A nanobody against an ANTAR domain: questions about side chains at a helical surface

How does a binder hold a surface that is greasy and charged at once? That is the chemical problem here. The target is an ANTAR domain-containing protein from an unclassified Mycobacterium, and the site is built mostly from helices, where aromatic and aliphatic side chains lie among arginines and glutamates. A binder has to cover the grease without stranding a charge. The binder is a nanobody, a single antibody domain that makes contact through three loops, CDR1 to CDR3, and parts of its framework. Everything said here about structure and binding is computed, not measured at the bench.

The target sequence is MIATAHPRPVWPADSVVWQATGIIMNRFDLDTEQALDVLRRMSQRCKRPMWQVAEEVVRHNDPVRAFQRLEEDGLNPD

The starting nanobody, numbered sequentially along the chain, is EVQLVESGGGLVQAGGSLRLSCVASGITLSGSFLAWYRQPPGNERDWVATIYDESIYYADSVKGRFTVSRDNAKNTLYLQMNSLEPEDTATYYCWDLLRDIWGQGTLVTVSS

A model of the two together, with the target as the first chain:
Amino acid sequence: MIATAHPRPVWPADSVVWQATGIIMNRFDLDTEQALDVLRRMSQRCKRPMWQVAEEVVRHNDPVRAFQRLEEDGLNPD
Amino acid sequence: EVQLVESGGGLVQAGGSLRLSCVASGITLSGSFLAWYRQPPGNERDWVATIYDESIYYADSVKGRFTVSRDNAKNTLYLQMNSLEPEDTATYYCWDLLRDIWGQGTLVTVSS
């Protein structure tokens, strides 16, 4: 039986991006393409790869809080 | 069409205050994800504050000194800057993240 081959949840970069997209869609009442654009703008503004921004959005379940955390980290790196 | 226009910048002595305005046209600022950034001379733009709905966040360097507010009737975003320091010298920009629109900036110079 390969039931033990069910991978334990690991958040690949593309999977967390789609989760963050859903949170952004709901928060700002946007469609998928608009939410991806928002995530990309956050990534460019915060100077972080999209997967890292997405992780922060998922962690807080809130893109507004995530943006603040990422921008504050950028002002005080490490 | 769609524009953000900053104003209120100028020369001020350390310890002084200024209020910056960002007036929007062609869009309604209520319901927008808005931010203030600043660009010190010869440097990149640094985040200052964000506002969305009732959520307002500030960079640590400005907490307690700067206050963001919005007047929906005038479609205007404000940045009240108190206890200004020479390190606050920069061009200040407002930004609408959801529409990716920047203002042209307003210069603030804080002299010692």

In the starting model, the nanobody's Phe33, Tyr52 and Leu98 meet the target's Phe28, while its Leu97 reaches the target's Val38 and Phe67. Around them, the binder's Glu44 forms a salt bridge with the target's Lys47, and its Tyr37 hydrogen-bonds to the target's Glu71. This nanobody is the first template.

What happens in CDR3 if we make L97D/D100V, moving a negative charge from one position to another? The mutant is predicted to strongly destabilize the complex. Leu97 packs on the target's Val38 and Phe67, and its backbone hydrogen-bonds to Arg41; Asp100 packs on Arg41. Neither replacement is placed reliably by the model. A charge at 97 probably suits that greasy contact poorly, though the pair does not tell us which change does the harm.

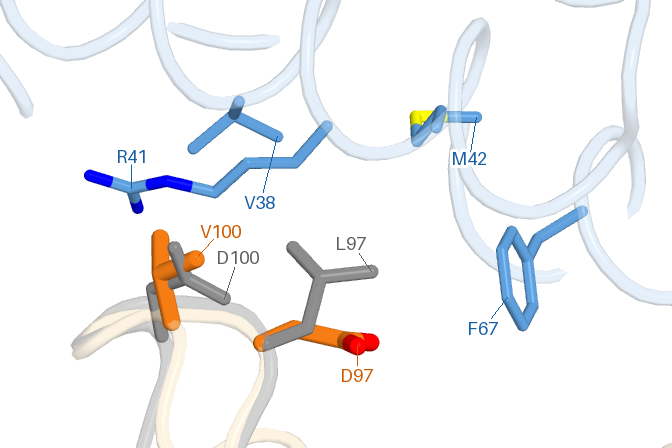
Close-up of L97D/D100V laid onto the earlier design's pose, with the old side chains gray, the new ones orange and the target's Val38, Arg41, Met42 and Phe67 blue. Here and below, any dashes link polar atoms that lie close in one sampled model; only those that persist from model to model count as bonds in the text.

Now CDR2: what does Y52R do, trading an aromatic ring for a long positive chain? It is predicted to destabilize the complex by a large margin. Tyr52 packs on the target's Arg27, Phe28 and Val64, and its side chain hydrogen-bonds to the backbone of Arg27. The model gives Arg52 no dependable position. Putting a positive charge beside the target's own arginine is a likely cost.

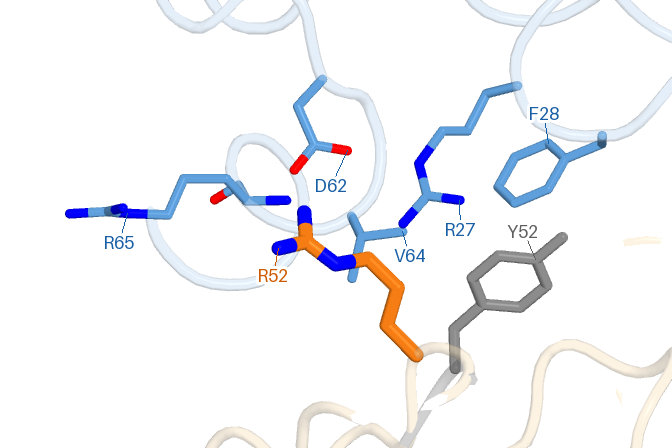
Close-up of Y52R laid onto the earlier design's pose, with the target's Arg27, Phe28, Asp62, Val64 and Arg65.

Can F33Y/L97R work, adding a hydroxyl in CDR1 and a positive charge in CDR3? The prediction is a heavily destabilized complex. Phe33 packs on the target's Phe28, Val64 and Phe67, and Leu97 on Val38 and Phe67. Both new side chains are left without a trustworthy placement. Arg97 would bring charge to a greasy contact near the target's Arg41, a plausible problem, but the share owed to Tyr33 stays unknown.

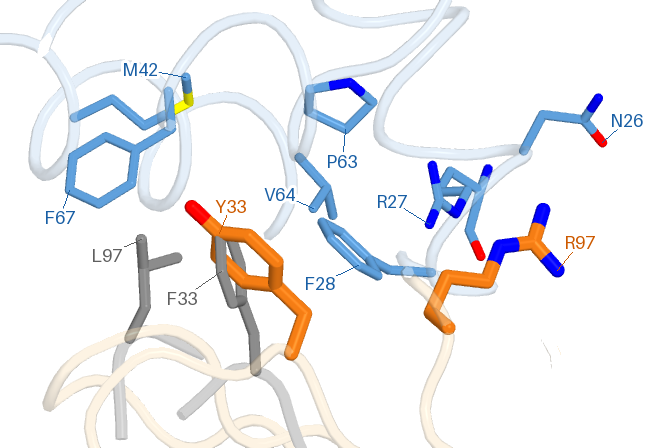
Close-up of F33Y/L97R, with the target's Asn26, Arg27, Phe28, Met42, Pro63, Val64 and Phe67.

If grease matters, what about Y52I/Y57L, which swaps two CDR2 tyrosines for aliphatic residues? This mutant, too, is predicted to destabilize the complex strongly. The template's Tyr57 packs on the target's Val64, Arg65 and Gln68, next to the contacts of Tyr52 already described. Neither Ile52 nor Leu57 is modelled with confidence. Both changes remove a ring and a hydroxyl, and Ile52 cannot make the side-chain hydrogen bond to Arg27; that may contribute, but the two effects cannot be separated.

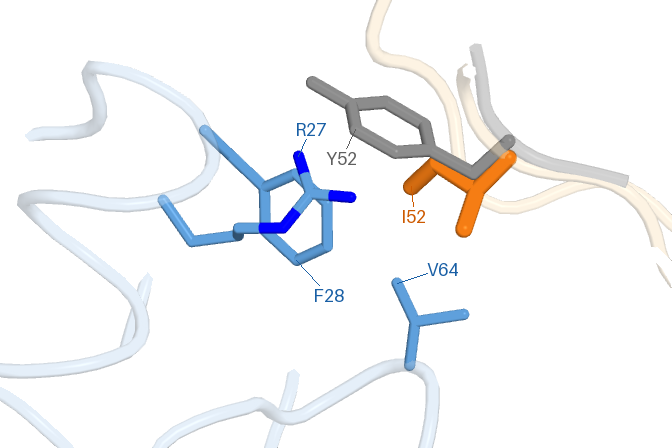
Close-up of Y52I, with the target's Arg27, Phe28 and Val64.

Would a smaller, uncharged residue be tolerated at 97, as in L97T? The complex is again predicted to be much less stable. This time the change stands alone, so the loss belongs to position 97. Leucine's contacts with the target's Val38 and Phe67 have no reliable counterpart in the mutant, perhaps because threonine is shorter and more polar.

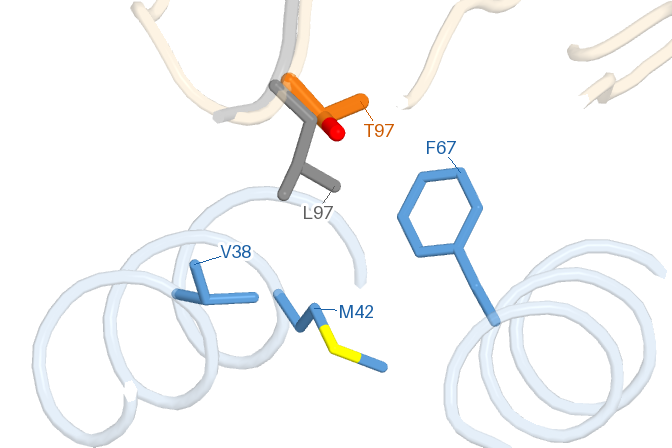
Close-up of L97T, with the target's Val38, Met42 and Phe67.

What about a residue at the edge, with R99T in CDR3? This mutant is predicted to stabilize the complex, and it becomes the template. Arg99 only grazes the target's Arg41, and Thr99 does no more. Nearby, the binder's Leu97 gains packing on Arg41. Removing one of two neighbouring positive charges may help, though such slight contacts do not prove it.

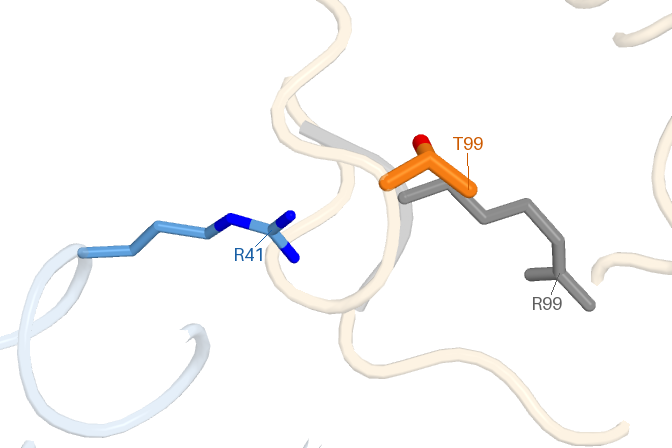
Close-up of R99T, with the target's Arg41.

With Thr99 in place, how much does one carbon matter in L98V? A great deal, it seems: the mutant is predicted to strongly destabilize the complex. Yet Val98 still packs on the target's Phe28, adds Leu30 and keeps its backbone hydrogen bond to Arg41, while the binder's Leu97 gains Phe28. These contacts do not explain the result. Valine's smaller size may matter in ways they do not show.

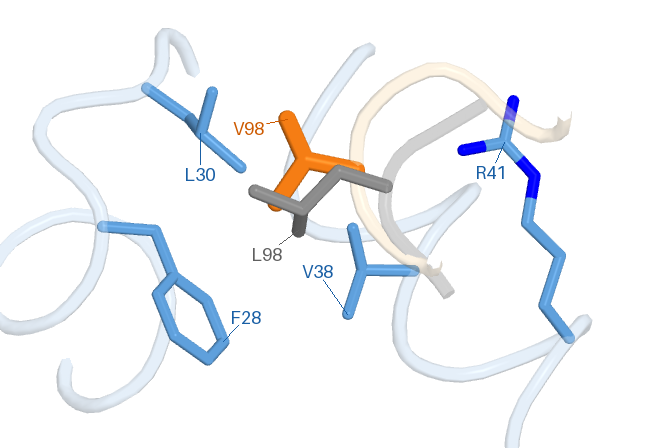
Close-up of L98V, with the target's Phe28, Leu30, Val38 and Arg41.

What does Y57Q do in CDR2, keeping polarity but giving up the ring? It is predicted to destabilize the complex severely. Tyr57 touches the target's Val64, Arg65 and Gln68; Gln57 retains only Gln68. Here the change is isolated, and the lost aromatic surface is a reasonable explanation.

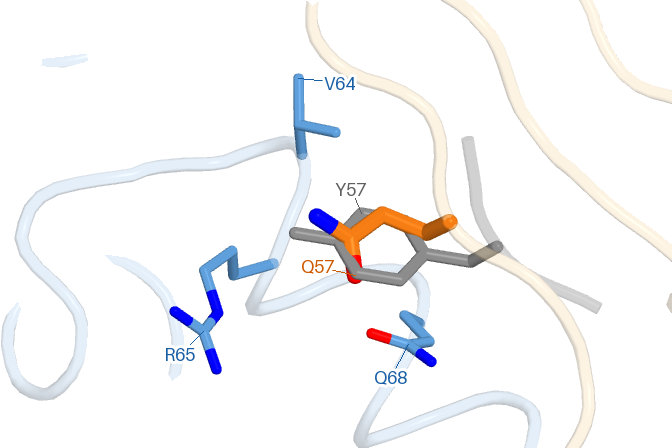
Close-up of Y57Q, with the target's Val64, Arg65 and Gln68.

Does F33L/L97D fare differently, with a smaller greasy residue in CDR1 and an acid in CDR3? The mutant is predicted to be strongly destabilizing. In the template, Phe33 covers the target's Phe28, Val64 and Phe67, and Leu97 now packs on Val38, Arg41 and Met42. The model is unsure where either new side chain goes. A charge among Val38 and Met42 is a likely burden, but Leu33 is never tested apart from it.

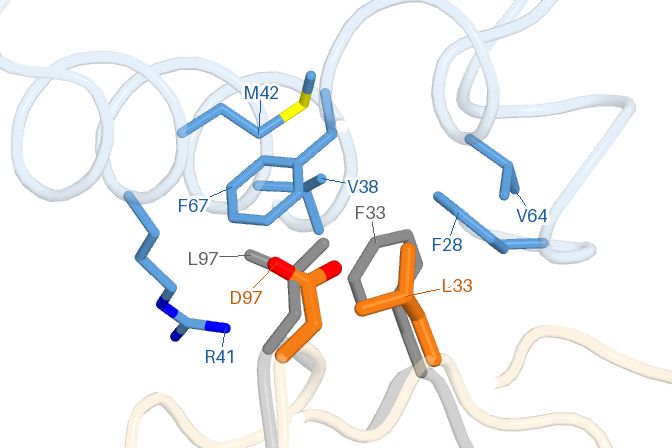
Close-up of F33L/L97D laid onto the earlier design's pose, with the target's Phe28, Val38, Arg41, Met42, Val64 and Phe67.

Suppose the ring at 52 stays and only its hydroxyl goes, while 57 becomes aliphatic: what does Y52F/Y57V do? It is predicted to destabilize the complex strongly. Phe52 keeps only the target's Val64, and Val57 touches only Glu72. Elsewhere the binder's Phe33 loses Phe28, Tyr37 loses its packing on Glu71, and Asp46 loses Leu75. Phenylalanine cannot make tyrosine's side-chain hydrogen bond to Arg27, which may be part of the cost, but the pair leaves the shares open.

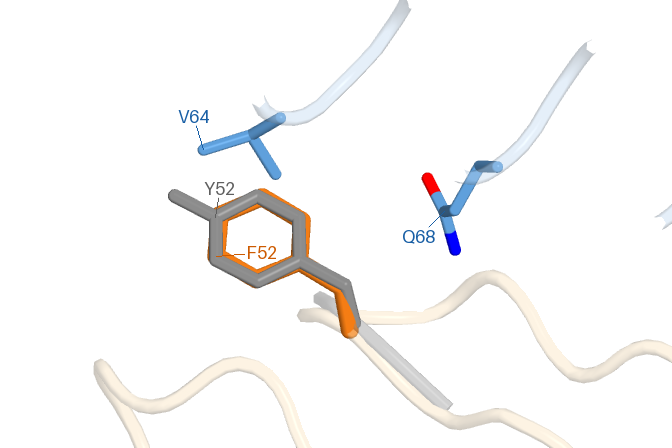
Close-up of Y52F, with the old binder laid onto the new pose and the target's Val64 and Gln68.

What of F33Y/T50P, a hydroxyl in CDR1 and a rigid residue in CDR2? The mutant is predicted to destabilize the complex by a wide margin. Phe33 packs on the target's Phe28, Val64 and Phe67, whereas Thr50 merely brushes Phe67. Neither replacement has a settled position. Proline's rigidity could disturb the loop, but nothing here separates it from the effect of Tyr33.

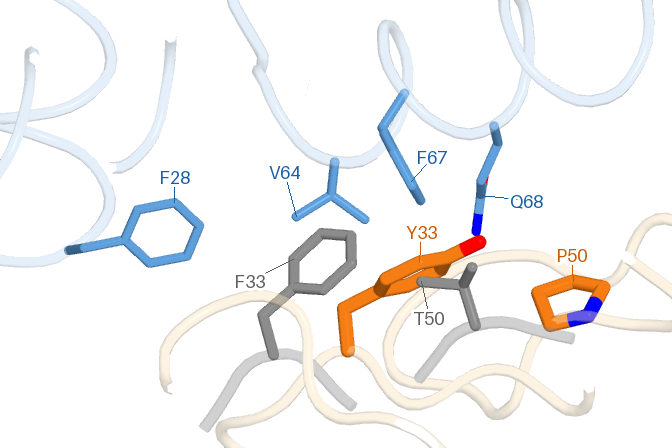
Close-up of F33Y/T50P, with the target's Phe28, Val64, Phe67 and Gln68.

Back at 98, can a polar chain of useful length serve, as in L98Q? The complex is predicted to be strongly destabilized. Gln98 keeps the backbone hydrogen bond to the target's Arg41 but loses Leu98's packing on Phe28. A polar amide is probably a poor partner for that ring.

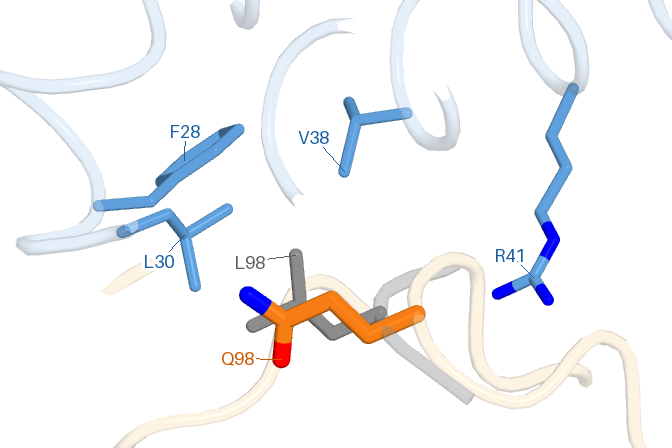
Close-up of L98Q, with the target's Phe28, Leu30, Val38 and Arg41.

And what if 98 becomes aromatic while its neighbour turns greasy, in L98F/T99I? This mutant is predicted to stabilize the complex, and both changes pass into the template. Phe98 keeps the target's Phe28 and the backbone hydrogen bond to Arg41, and adds Val38. Ile99, like Thr99, hardly meets Arg41. The larger greasy surface at 98 is a plausible source of the gain, though Ile99 may share in it.

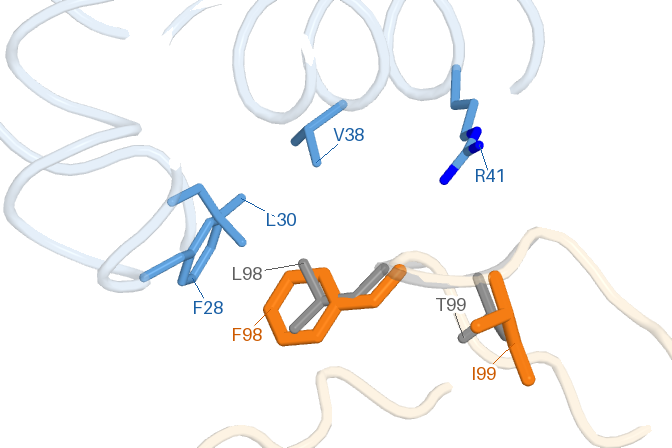
Close-up of L98F/T99I, with the target's Phe28, Leu30, Val38 and Arg41.

Does an aromatic ring also suit the next position along, in L97Y? It is predicted to destabilize the complex strongly. Tyr97 holds the backbone hydrogen bond to the target's Arg41 and packs on Arg41, Met42, Arg45 and Phe67, but gives up Val38. Around it, the binder's Phe98 gains Leu30, Asp46 loses Leu75 and Trp95 loses Phe67. The bulkier ring may unsettle its neighbours.

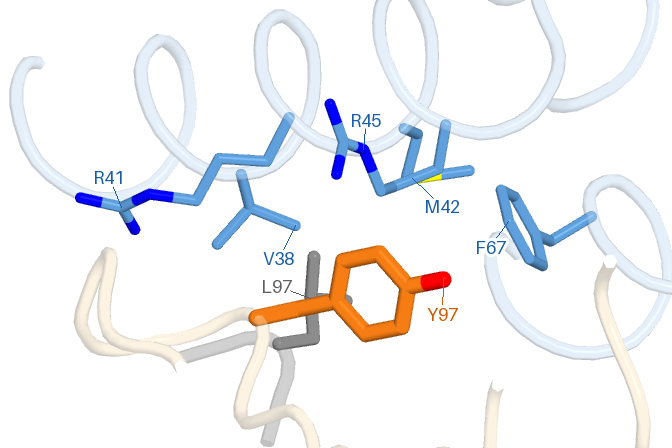
Close-up of L97Y, with the target's Val38, Arg41, Met42, Arg45 and Phe67.

Would L97Q, a polar side chain without charge, do at the same place? The mutant is predicted to destabilize the complex greatly. Leu97 packs on the target's Val38, Arg41 and Met42; Gln97 has no position the model can vouch for. Its polar amide likely pays a price beside Val38 and Met42.

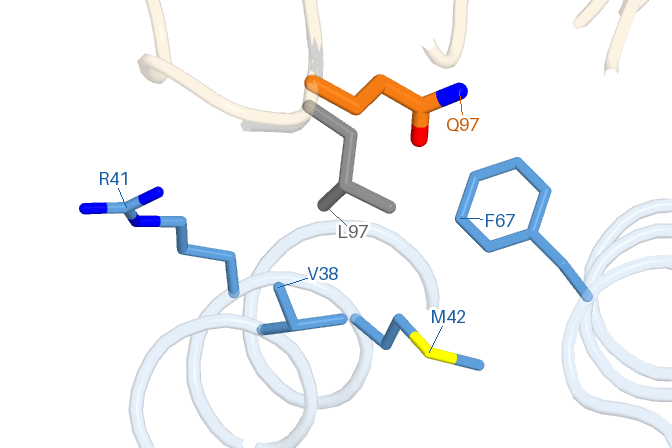
Close-up of L97Q laid onto the earlier design's pose, with the target's Val38, Arg41, Met42 and Phe67.

Could an acid at 98 pair with the target's Arg41, as F33Y/F98E might allow? The prediction is strong destabilization. Phe98 packs on the target's Phe28 and Val38, and Phe33 on Phe28, Val64 and Phe67. Neither Glu98 nor Tyr33 is confidently placed, so no such pairing can be claimed. A charge facing Phe28 and Val38 is a likely drawback, with Tyr33's part unresolved.

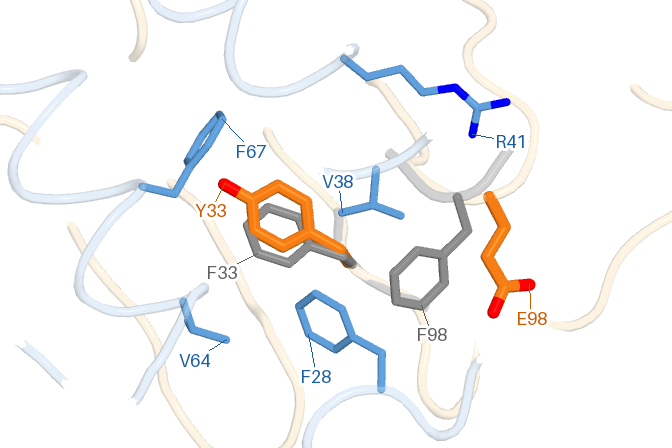
Close-up of F33Y/F98E laid onto the earlier design's pose, with the target's Phe28, Val38, Arg41, Val64 and Phe67.

The overall best is therefore the template carrying Phe98 and Ile99, which differs from the starting nanobody by L98F/R99I and is predicted to form a far more stable complex. Its sequence is EVQLVESGGGLVQAGGSLRLSCVASGITLSGSFLAWYRQPPGNERDWVATIYDESIYYADSVKGRFTVSRDNAKNTLYLQMNSLEPEDTATYYCWDLFIDIWGQGTLVTVSS

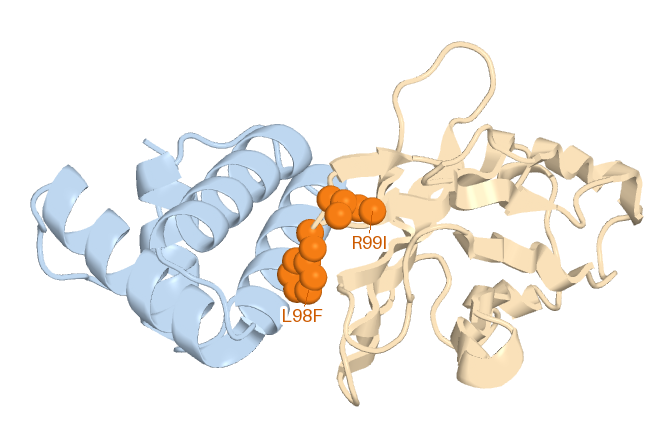
The whole final complex, with the target pale blue, the binder pale orange and the side chains that differ from the start shown as orange spheres.

So what does this target want from a binder? The predictions favor leucine at 97, against the target's Val38, Arg41 and Met42: threonine, glutamine and tyrosine each fail there alone, and the mutants with aspartate or arginine fare no better. At 98 they favor a large greasy side chain over Phe28 and Val38. Valine and glutamine are each predicted to be costly, and phenylalanine looks best, though it arrived together with Ile99. At 99, losing arginine beside the target's Arg41 is favored.

In CDR2, tyrosine is favored at 52, where it combines a ring with a side-chain hydrogen bond to the backbone of Arg27; arginine alone is predicted to be harmful, while isoleucine and phenylalanine were tried only in pairs. Tyrosine is also favored at 57, over Val64, Arg65 and Gln68, with glutamine the isolated failure. Phe33 covers Phe28, Val64 and Phe67, but its replacements always came with another change, so its need for phenylalanine remains likely rather than shown. The same doubt covers Thr50 and Asp100.

The framework contacts, including Glu44 with Lys47 and Tyr37 with Glu71, were never varied; keeping them is the cautious choice. Above all, the predictions warn against putting polar or charged side chains where the binder meets the target's greasy patch.